The target was a bacterial ASCH domain-containing protein.

Target sequence: MGNKIRHGKGNFKSIGDNMEKESVIKMWKDYILSLGEDEKQTDKTYSAWYFCDNEQDAHELAQLVLEGTKKATASLFDSYEFENDSLPKKGDHSIITNWQGEAICIIKTTNVEVVPFKNVTEEFARTEGEGDKSLRYWKNCHWDYFSREAKAIGKQADENMLVVCEKFEVVYK

Starting minibinder sequence: MESIEDVVERLREAGYSATEIARIVRQSAREAAAEGDPELIAYYREALPKLKELLGQMVASILRI

Predicted complex (target, then binder):
Amino acid sequence: MGNKIRHGKGNFKSIGDNMEKESVIKMWKDYILSLGEDEKQTDKTYSAWYFCDNEQDAHELAQLVLEGTKKATASLFDSYEFENDSLPKKGDHSIITNWQGEAICIIKTTNVEVVPFKNVTEEFARTEGEGDKSLRYWKNCHWDYFSREAKAIGKQADENMLVVCEKFEVVYK
Amino acid sequence: MESIEDVVERLREAGYSATEIARIVRQSAREAAAEGDPELIAYYREALPKLKELLGQMVASILRI
């Protein structure tokens, strides 16, 4: 799957610039049309991504989203600074893909809160819907992931590290 | 050490998609961190921010759980 940064009106497509899978392009077009909007005139944008850093979890978590079990996701605040990326905000659209980059569904961000790891709540863990949905499971799982991510960006995990807590709804399947 | 730009170009020429390239680079960065190799860690600290420019905005996504 390819990606590009838009440069001016209608400008894009250098070699290797956009390698999106056809299913992503089609799903976005179909969604925009379903809203009664013109694909060529919409100001809506999206990003496409898969969960986690391995195929099994990427597929399992995407299925939880499709089933309505998973309604939130978490990320490490410092990663946004490191990659010079904007925090998610209410109204953002994401196309969730499988590991191979094929489209699974579209989610729309409904809430974003940034909190220390130690302050993540039982309610948020339940909303994420992973494992047994307990805060204990959530903290064990996310500590392992965030420890690796923190090290990859030259930091170390600690309980005060900021977590970007993002709630969402599925708007297209 | 090969620049991230040259790594990305080689992988494109080999037929990898932008999503696959991002996955490969991010996995390698995590492996370097796990091994504690300071030279590789520094390399990926410089390389990861460049992925959005090299592969496009939509593939430079943050690890989400």

All structures and effects described here were predicted computationally, and binding was never measured.

The first design introduced G56D and L63H into the binder, and predicted affinity was lower. Both positions lay in the C-terminal loop, where G56 had no stable contact and L63 rested against target C52, D53 and E149. The mutant could not be placed reliably, so its contacts offered no explanation.

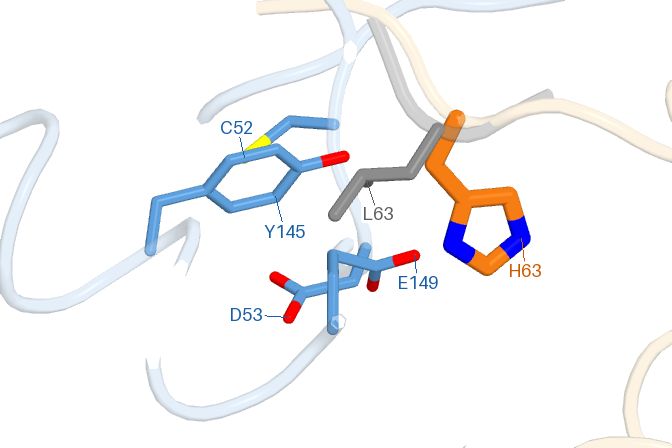
L63H near target C52, D53 and E149, with the old side chain in gray, the new one in orange and target residues in blue. The close-ups each come from a single predicted structure, whose polar contacts are dashed; the text counts only contacts that most of the models share.

G56R with I65L ranked lower than the incumbent, still the starting sequence. The binder's terminal I65 had nestled among target C52, H142, Y145 and F146, with backbone hydrogen bonds to K70, T73 and A74. No dependable model emerged, although the site may be sensitive to side-chain shape.

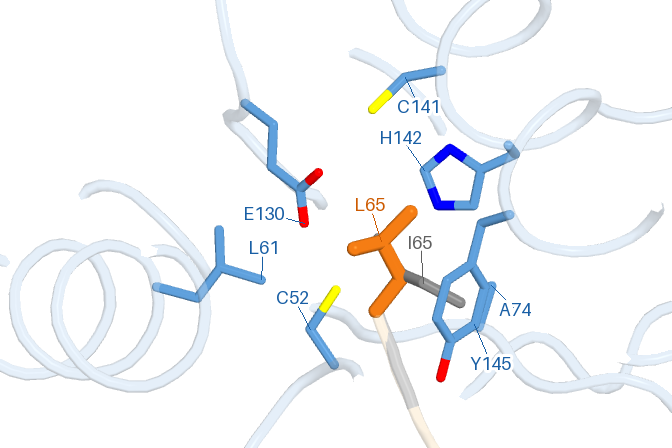
I65L among target C52, A74, H142 and Y145.

Computed binding went down with K52S and L63K. Serine gave up the salt bridge between binder K52, in helix 3, and target D85. Lysine at 63 might have complemented target D53 and E149, but the binding mode was too uncertain to show this.

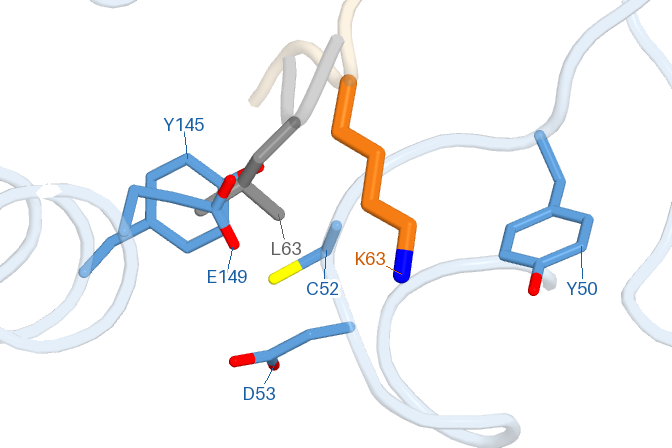
L63K beside target C52, D53 and E149.

The design carrying L55K and I65Y was predicted to bind worse. Position 55, in helix 3, stayed clear of the target. Tyrosine kept the terminal backbone bonds and reached target L61, E130 and C141, but lost F146. Binder L63 also left target C52 and D53, suggesting that the larger ring disturbed the loop.

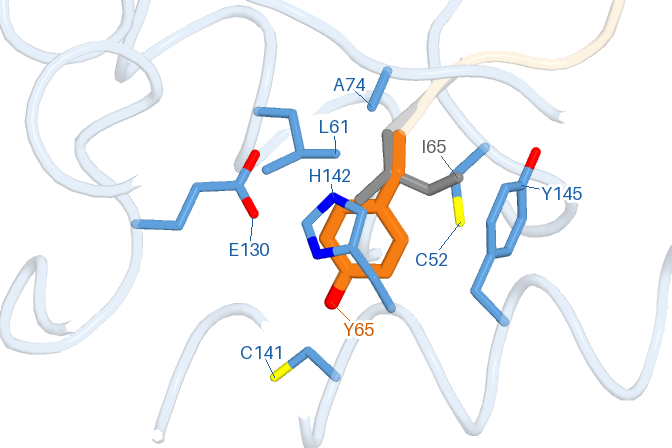
I65Y with target L61, E130, C141, H142 and Y145.

R23Q and K52P together lowered predicted affinity. Binder R23, in helix 2, had lain against target Y50 and W99 and hydrogen-bonded to the W99 backbone. Glutamine is shorter, and proline cannot replace the salt bridge to target D85, but the complex was too uncertain to test either explanation.

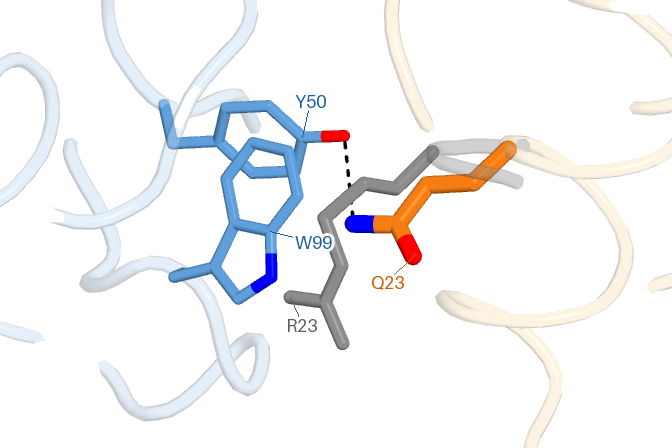
R23Q next to target Y50 and W99.

A18F combined with R23N ranked lower. Binder A18, in helix 2, had only grazed target M19, and asparagine lacks the reach of arginine along target Y50 and W99. The model was again unreliable, leaving the cause unresolved.

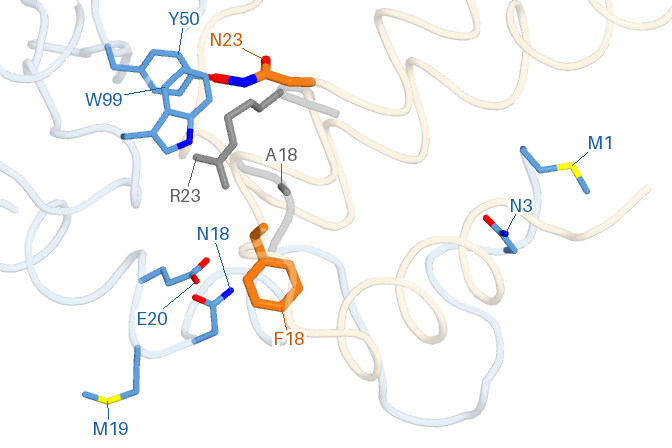
R23N and A18F with target M19, E20, Y50 and W99.

With M58N and L63D, computed binding went up, and this design became the incumbent. In a shifted pose, binder N58 replaced methionine's glancing contacts by lying against target Y46 and forming a backbone hydrogen bond with A48. Binder A18 also paired its backbone with target M19. D63 sat close to the like charge of target E149, so the gain plausibly came from the new backbone pairing, although neither mutation was tested alone.

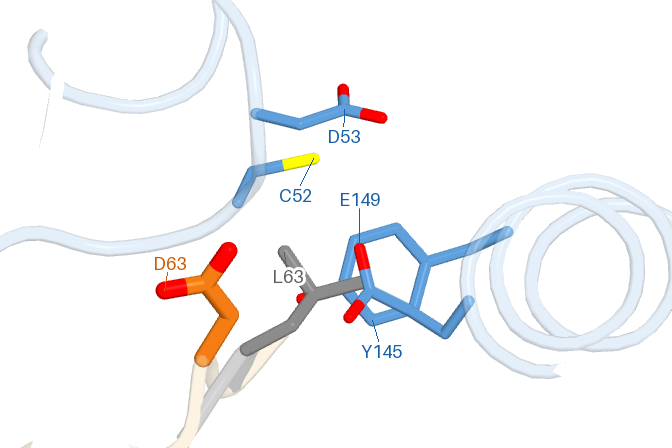
L63D near target C52, D53 and E149.

K52Y and V59L gave a lower predicted affinity than the new incumbent. Tyrosine traded the salt bridge with target D85 for contact with E83, while leucine at loop position 59 merely brushed target A48. Salt bridges from binder E20 to target K21 and binder R26 to target E83 also disappeared, so lost charge pairing was a likely cost.

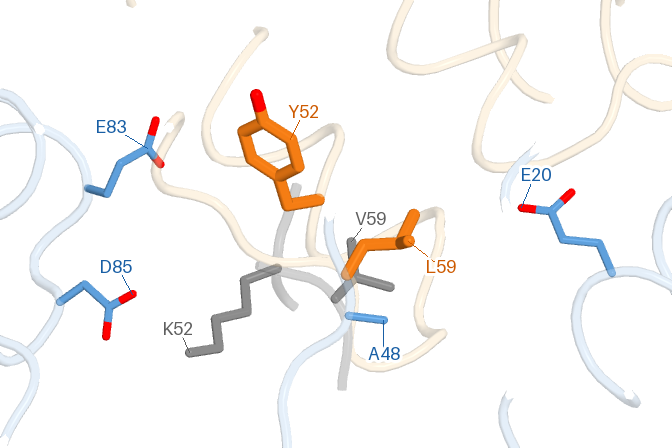
K52Y and V59L with target E20, A48, E83 and D85.

Pairing R23W with I65F produced a design that ranked far lower. Aromatic rings replaced both the arginine lying on target Y50 and W99 and the isoleucine tucked against target H142, Y145 and F146. No trustworthy placement was found, and the loss could not be apportioned.

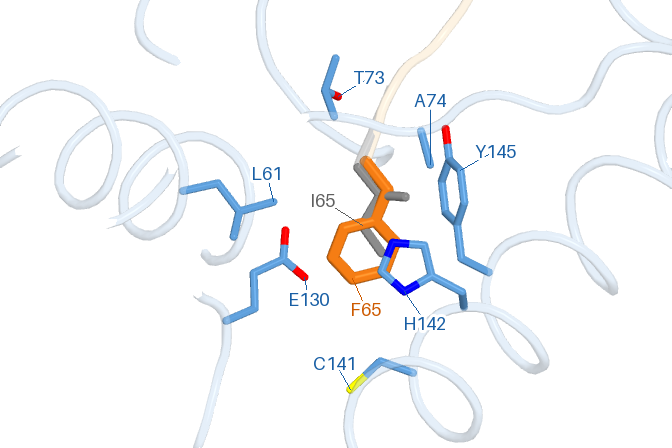
I65F among target T73, A74, H142 and Y145.

L55Y plus N58D was predicted to bind worse. Binder L55 had come to touch target M19 in the incumbent, and tyrosine did not. Aspartate contacted target S47 instead of Y46 and lacked the backbone bond to A48. The pose moved and binder A18 lost its bond to target M19, consistent with a role for these backbone links.

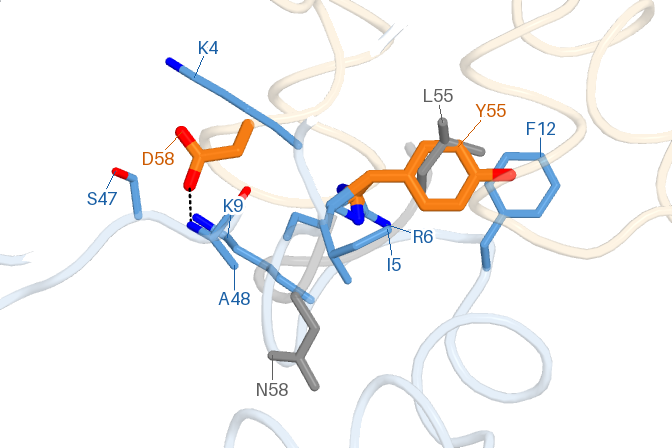
N58D and L55Y with target F12, S47 and A48, the old binder superimposed on the new pose.

Predicted affinity was higher with the loop mutations G36E and S61T, which were carried forward. Glutamate brought a complementary charge to the edge of target K151, where glycine had made no lasting contact. Threonine kept serine's hydrogen bond to target E83 but not that to D85. Binder Y16 and R23 also engaged target H7, so the gain had several possible sources.

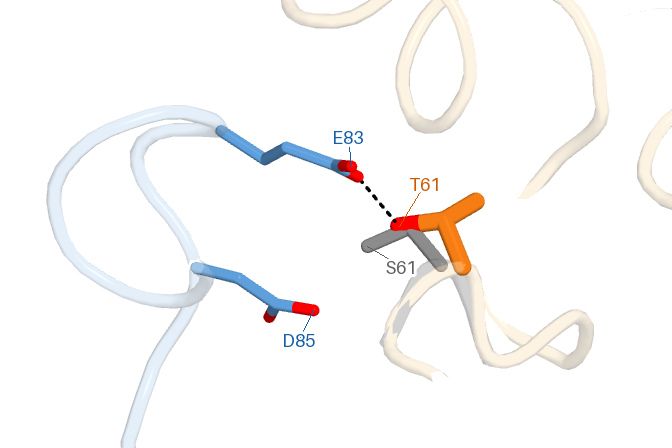
S61T beside target E83 and D85.

R12V with the reversion T61S left computed binding essentially unchanged, and the incumbent was kept. In helix 1, valine met target I15 where arginine had been free, while serine lay against target W49 instead of bonding to E83. The shifted pose lost the target H7 contacts but brought binder R45 to target K151 and I153, changes that may have offset each other.

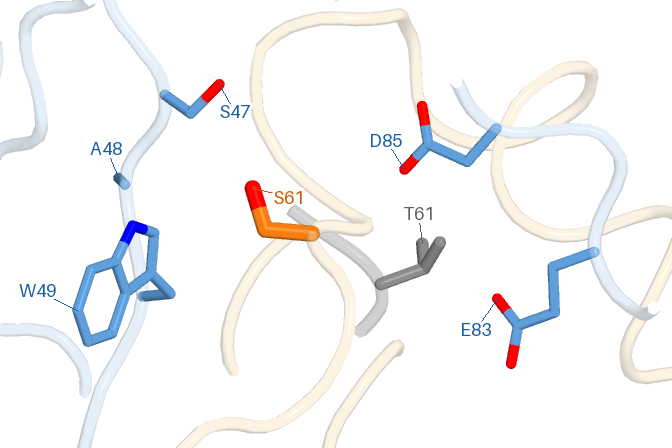
T61S with target W49, E83 and D85.

The design with T19V and Q57P ranked higher and became the incumbent. In helix 2, valine gave up threonine's hydrogen bond to target E20 but extended its packing from Y50 to A48 and G101, suggesting that this patch suits a small nonpolar group. Proline, like glutamine, only skimmed target Y46 and S47, though it may have stiffened the loop. The target H7 contacts were lost, so they appeared dispensable.

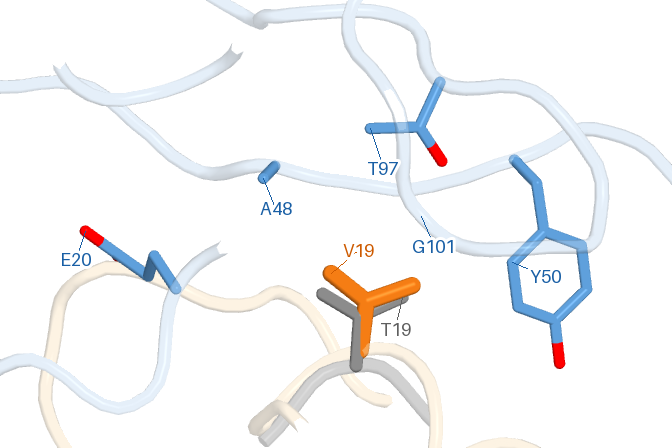
T19V with target E20, A48, Y50 and G101.

Computed binding went down sharply with N58E and I62V. Glutamate kept the backbone link to target A48 but lost asparagine's hydrogen bond to the Y46 backbone, which a carboxylate cannot donate. The smaller valine at loop position 62 still touched target S79 and Y80 but no longer E83 or D85. The pose shifted, and either loss could have contributed.

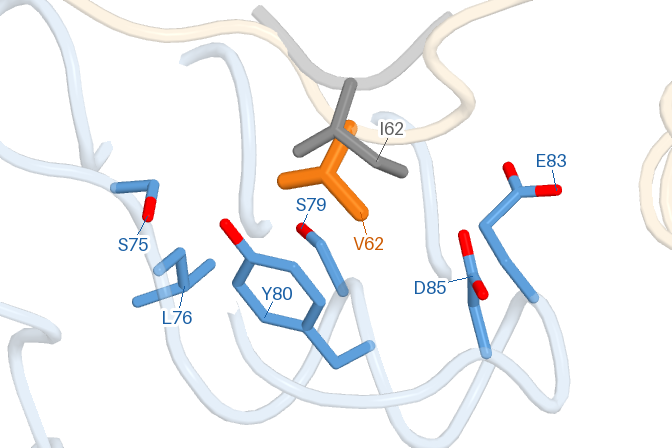
I62V against target S79, Y80, E83 and D85.

E13D and L48E were predicted to make the binder bind far worse. In helix 1, position 13 lost only faint contacts with target G2 and N3. In helix 3, glutamate occupied leucine's place against target F82 and E83. Setting a negative charge beside an aromatic ring and another carboxylate was the more probable penalty.

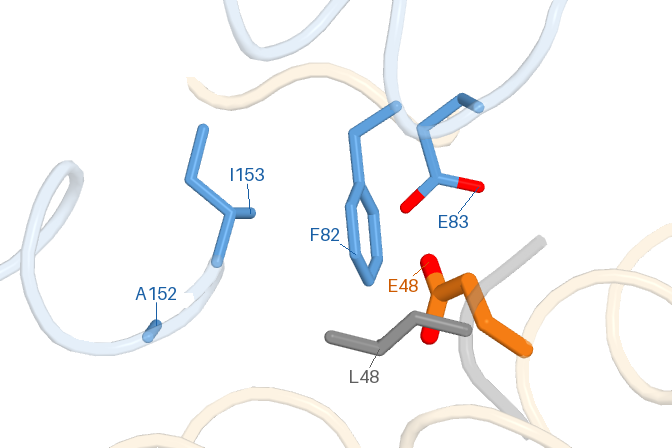
L48E near target F82 and E83.

A much lower predicted affinity followed R23Y and I62R. Tyrosine retained target Y50 but lost both the packing and the hydrogen bond with W99. Arginine at 62 touched target S79, Y80 and E83, yet formed no salt bridge and lost D85. In the altered pose binder Q27 also released target D53 and W99, suggesting a looser hold by helix 2.

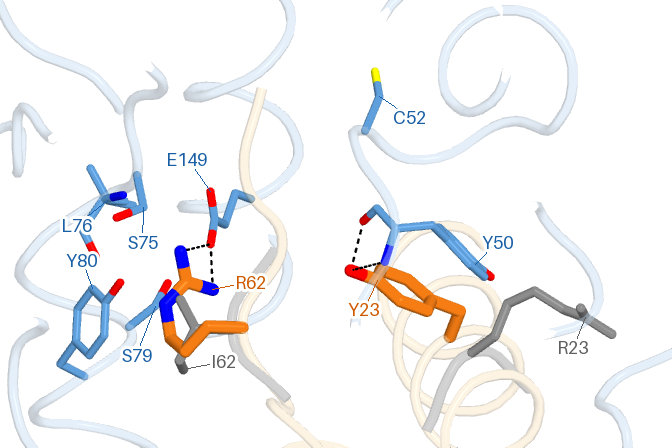
I62R and R23Y with target Y50, S79 and Y80.

I21G together with V59A ranked lower. Both removed only marginal contacts, with target M19 and with target S47 and A48, respectively. However, binder N58 lost its bond to the target Y46 backbone, and binder A60 its bond to target A48. Valine may have supported the extended loop, and glycine may have destabilized helix 2.

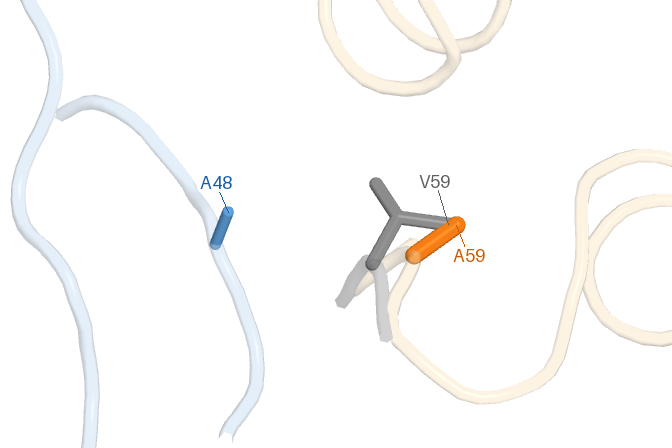
V59A beside target A48.

For E13R and L55F, computed binding went down. Arginine lost the slight contact with target G2 and N3, and phenylalanine grazed target I15 instead of M19. Binder E5 and L54 gained target F12, but the salt bridge from binder R26 to target E149 was lost. The mutated residues' own contacts explained little.

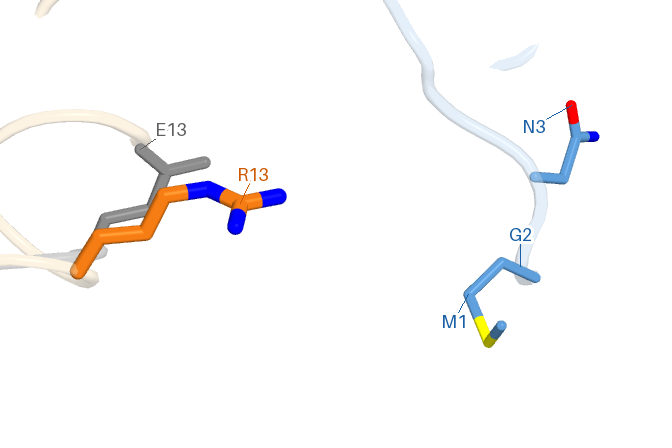
E13R near target M1, G2 and N3.

P49L with I62M ranked far lower. In helix 3, leucine touched target E83 instead of F82, where proline had sat. Methionine kept target S79, Y80 and E83 but lost D85, as valine and arginine had, and binder Q27 again left target D53 and W99. Isoleucine's shape may matter here, although each replacement came with a second mutation.

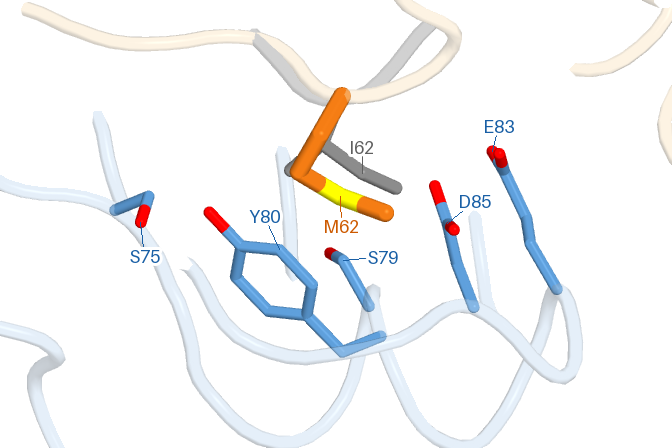
I62M against target S79, Y80, E83 and D85.

The best design overall carried T19V, G36E, Q57P, M58N, S61T and L63D. It ranked far higher than the starting sequence, and its interface was predicted with confidence.

Final sequence: MESIEDVVERLREAGYSAVEIARIVRQSAREAAAEEDPELIAYYREALPKLKELLGPNVATIDRI

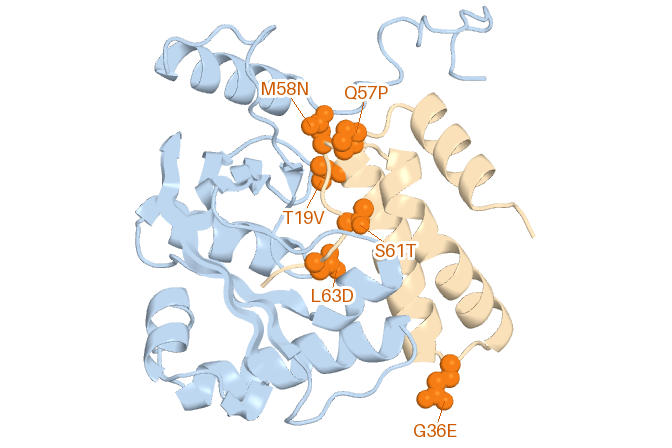
The final complex, with the target in pale blue, the binder in pale orange and side chains that differ from the start as orange spheres.

Although mutations were only tested in pairs, the predictions favored a binder anchored by its C-terminal loop. This meant isoleucine at 65 against target H142, Y145 and F146, isoleucine at 62 against target S79 and Y80, and R64 paired with target E166. Asparagine at 58 bonded to target Y46, and the backbone at 58 and 60 paired with target A48. On the helices, the models favored a small nonpolar residue at 19, arginine at 23 along target Y50 and W99, and leucine and proline at 48 and 49 against target F82. Complementary charges completed the interface, with binder R26 and R30 facing the acidic target patch at E83 and E149, and binder E36 facing target K151.

The predictions disfavored designs that replaced R23, I62 or I65, removed the lysine at 52, or put an acidic side chain at 48 or 58. Charge alone was an incomplete guide, since the best design retained D63 beside target E149.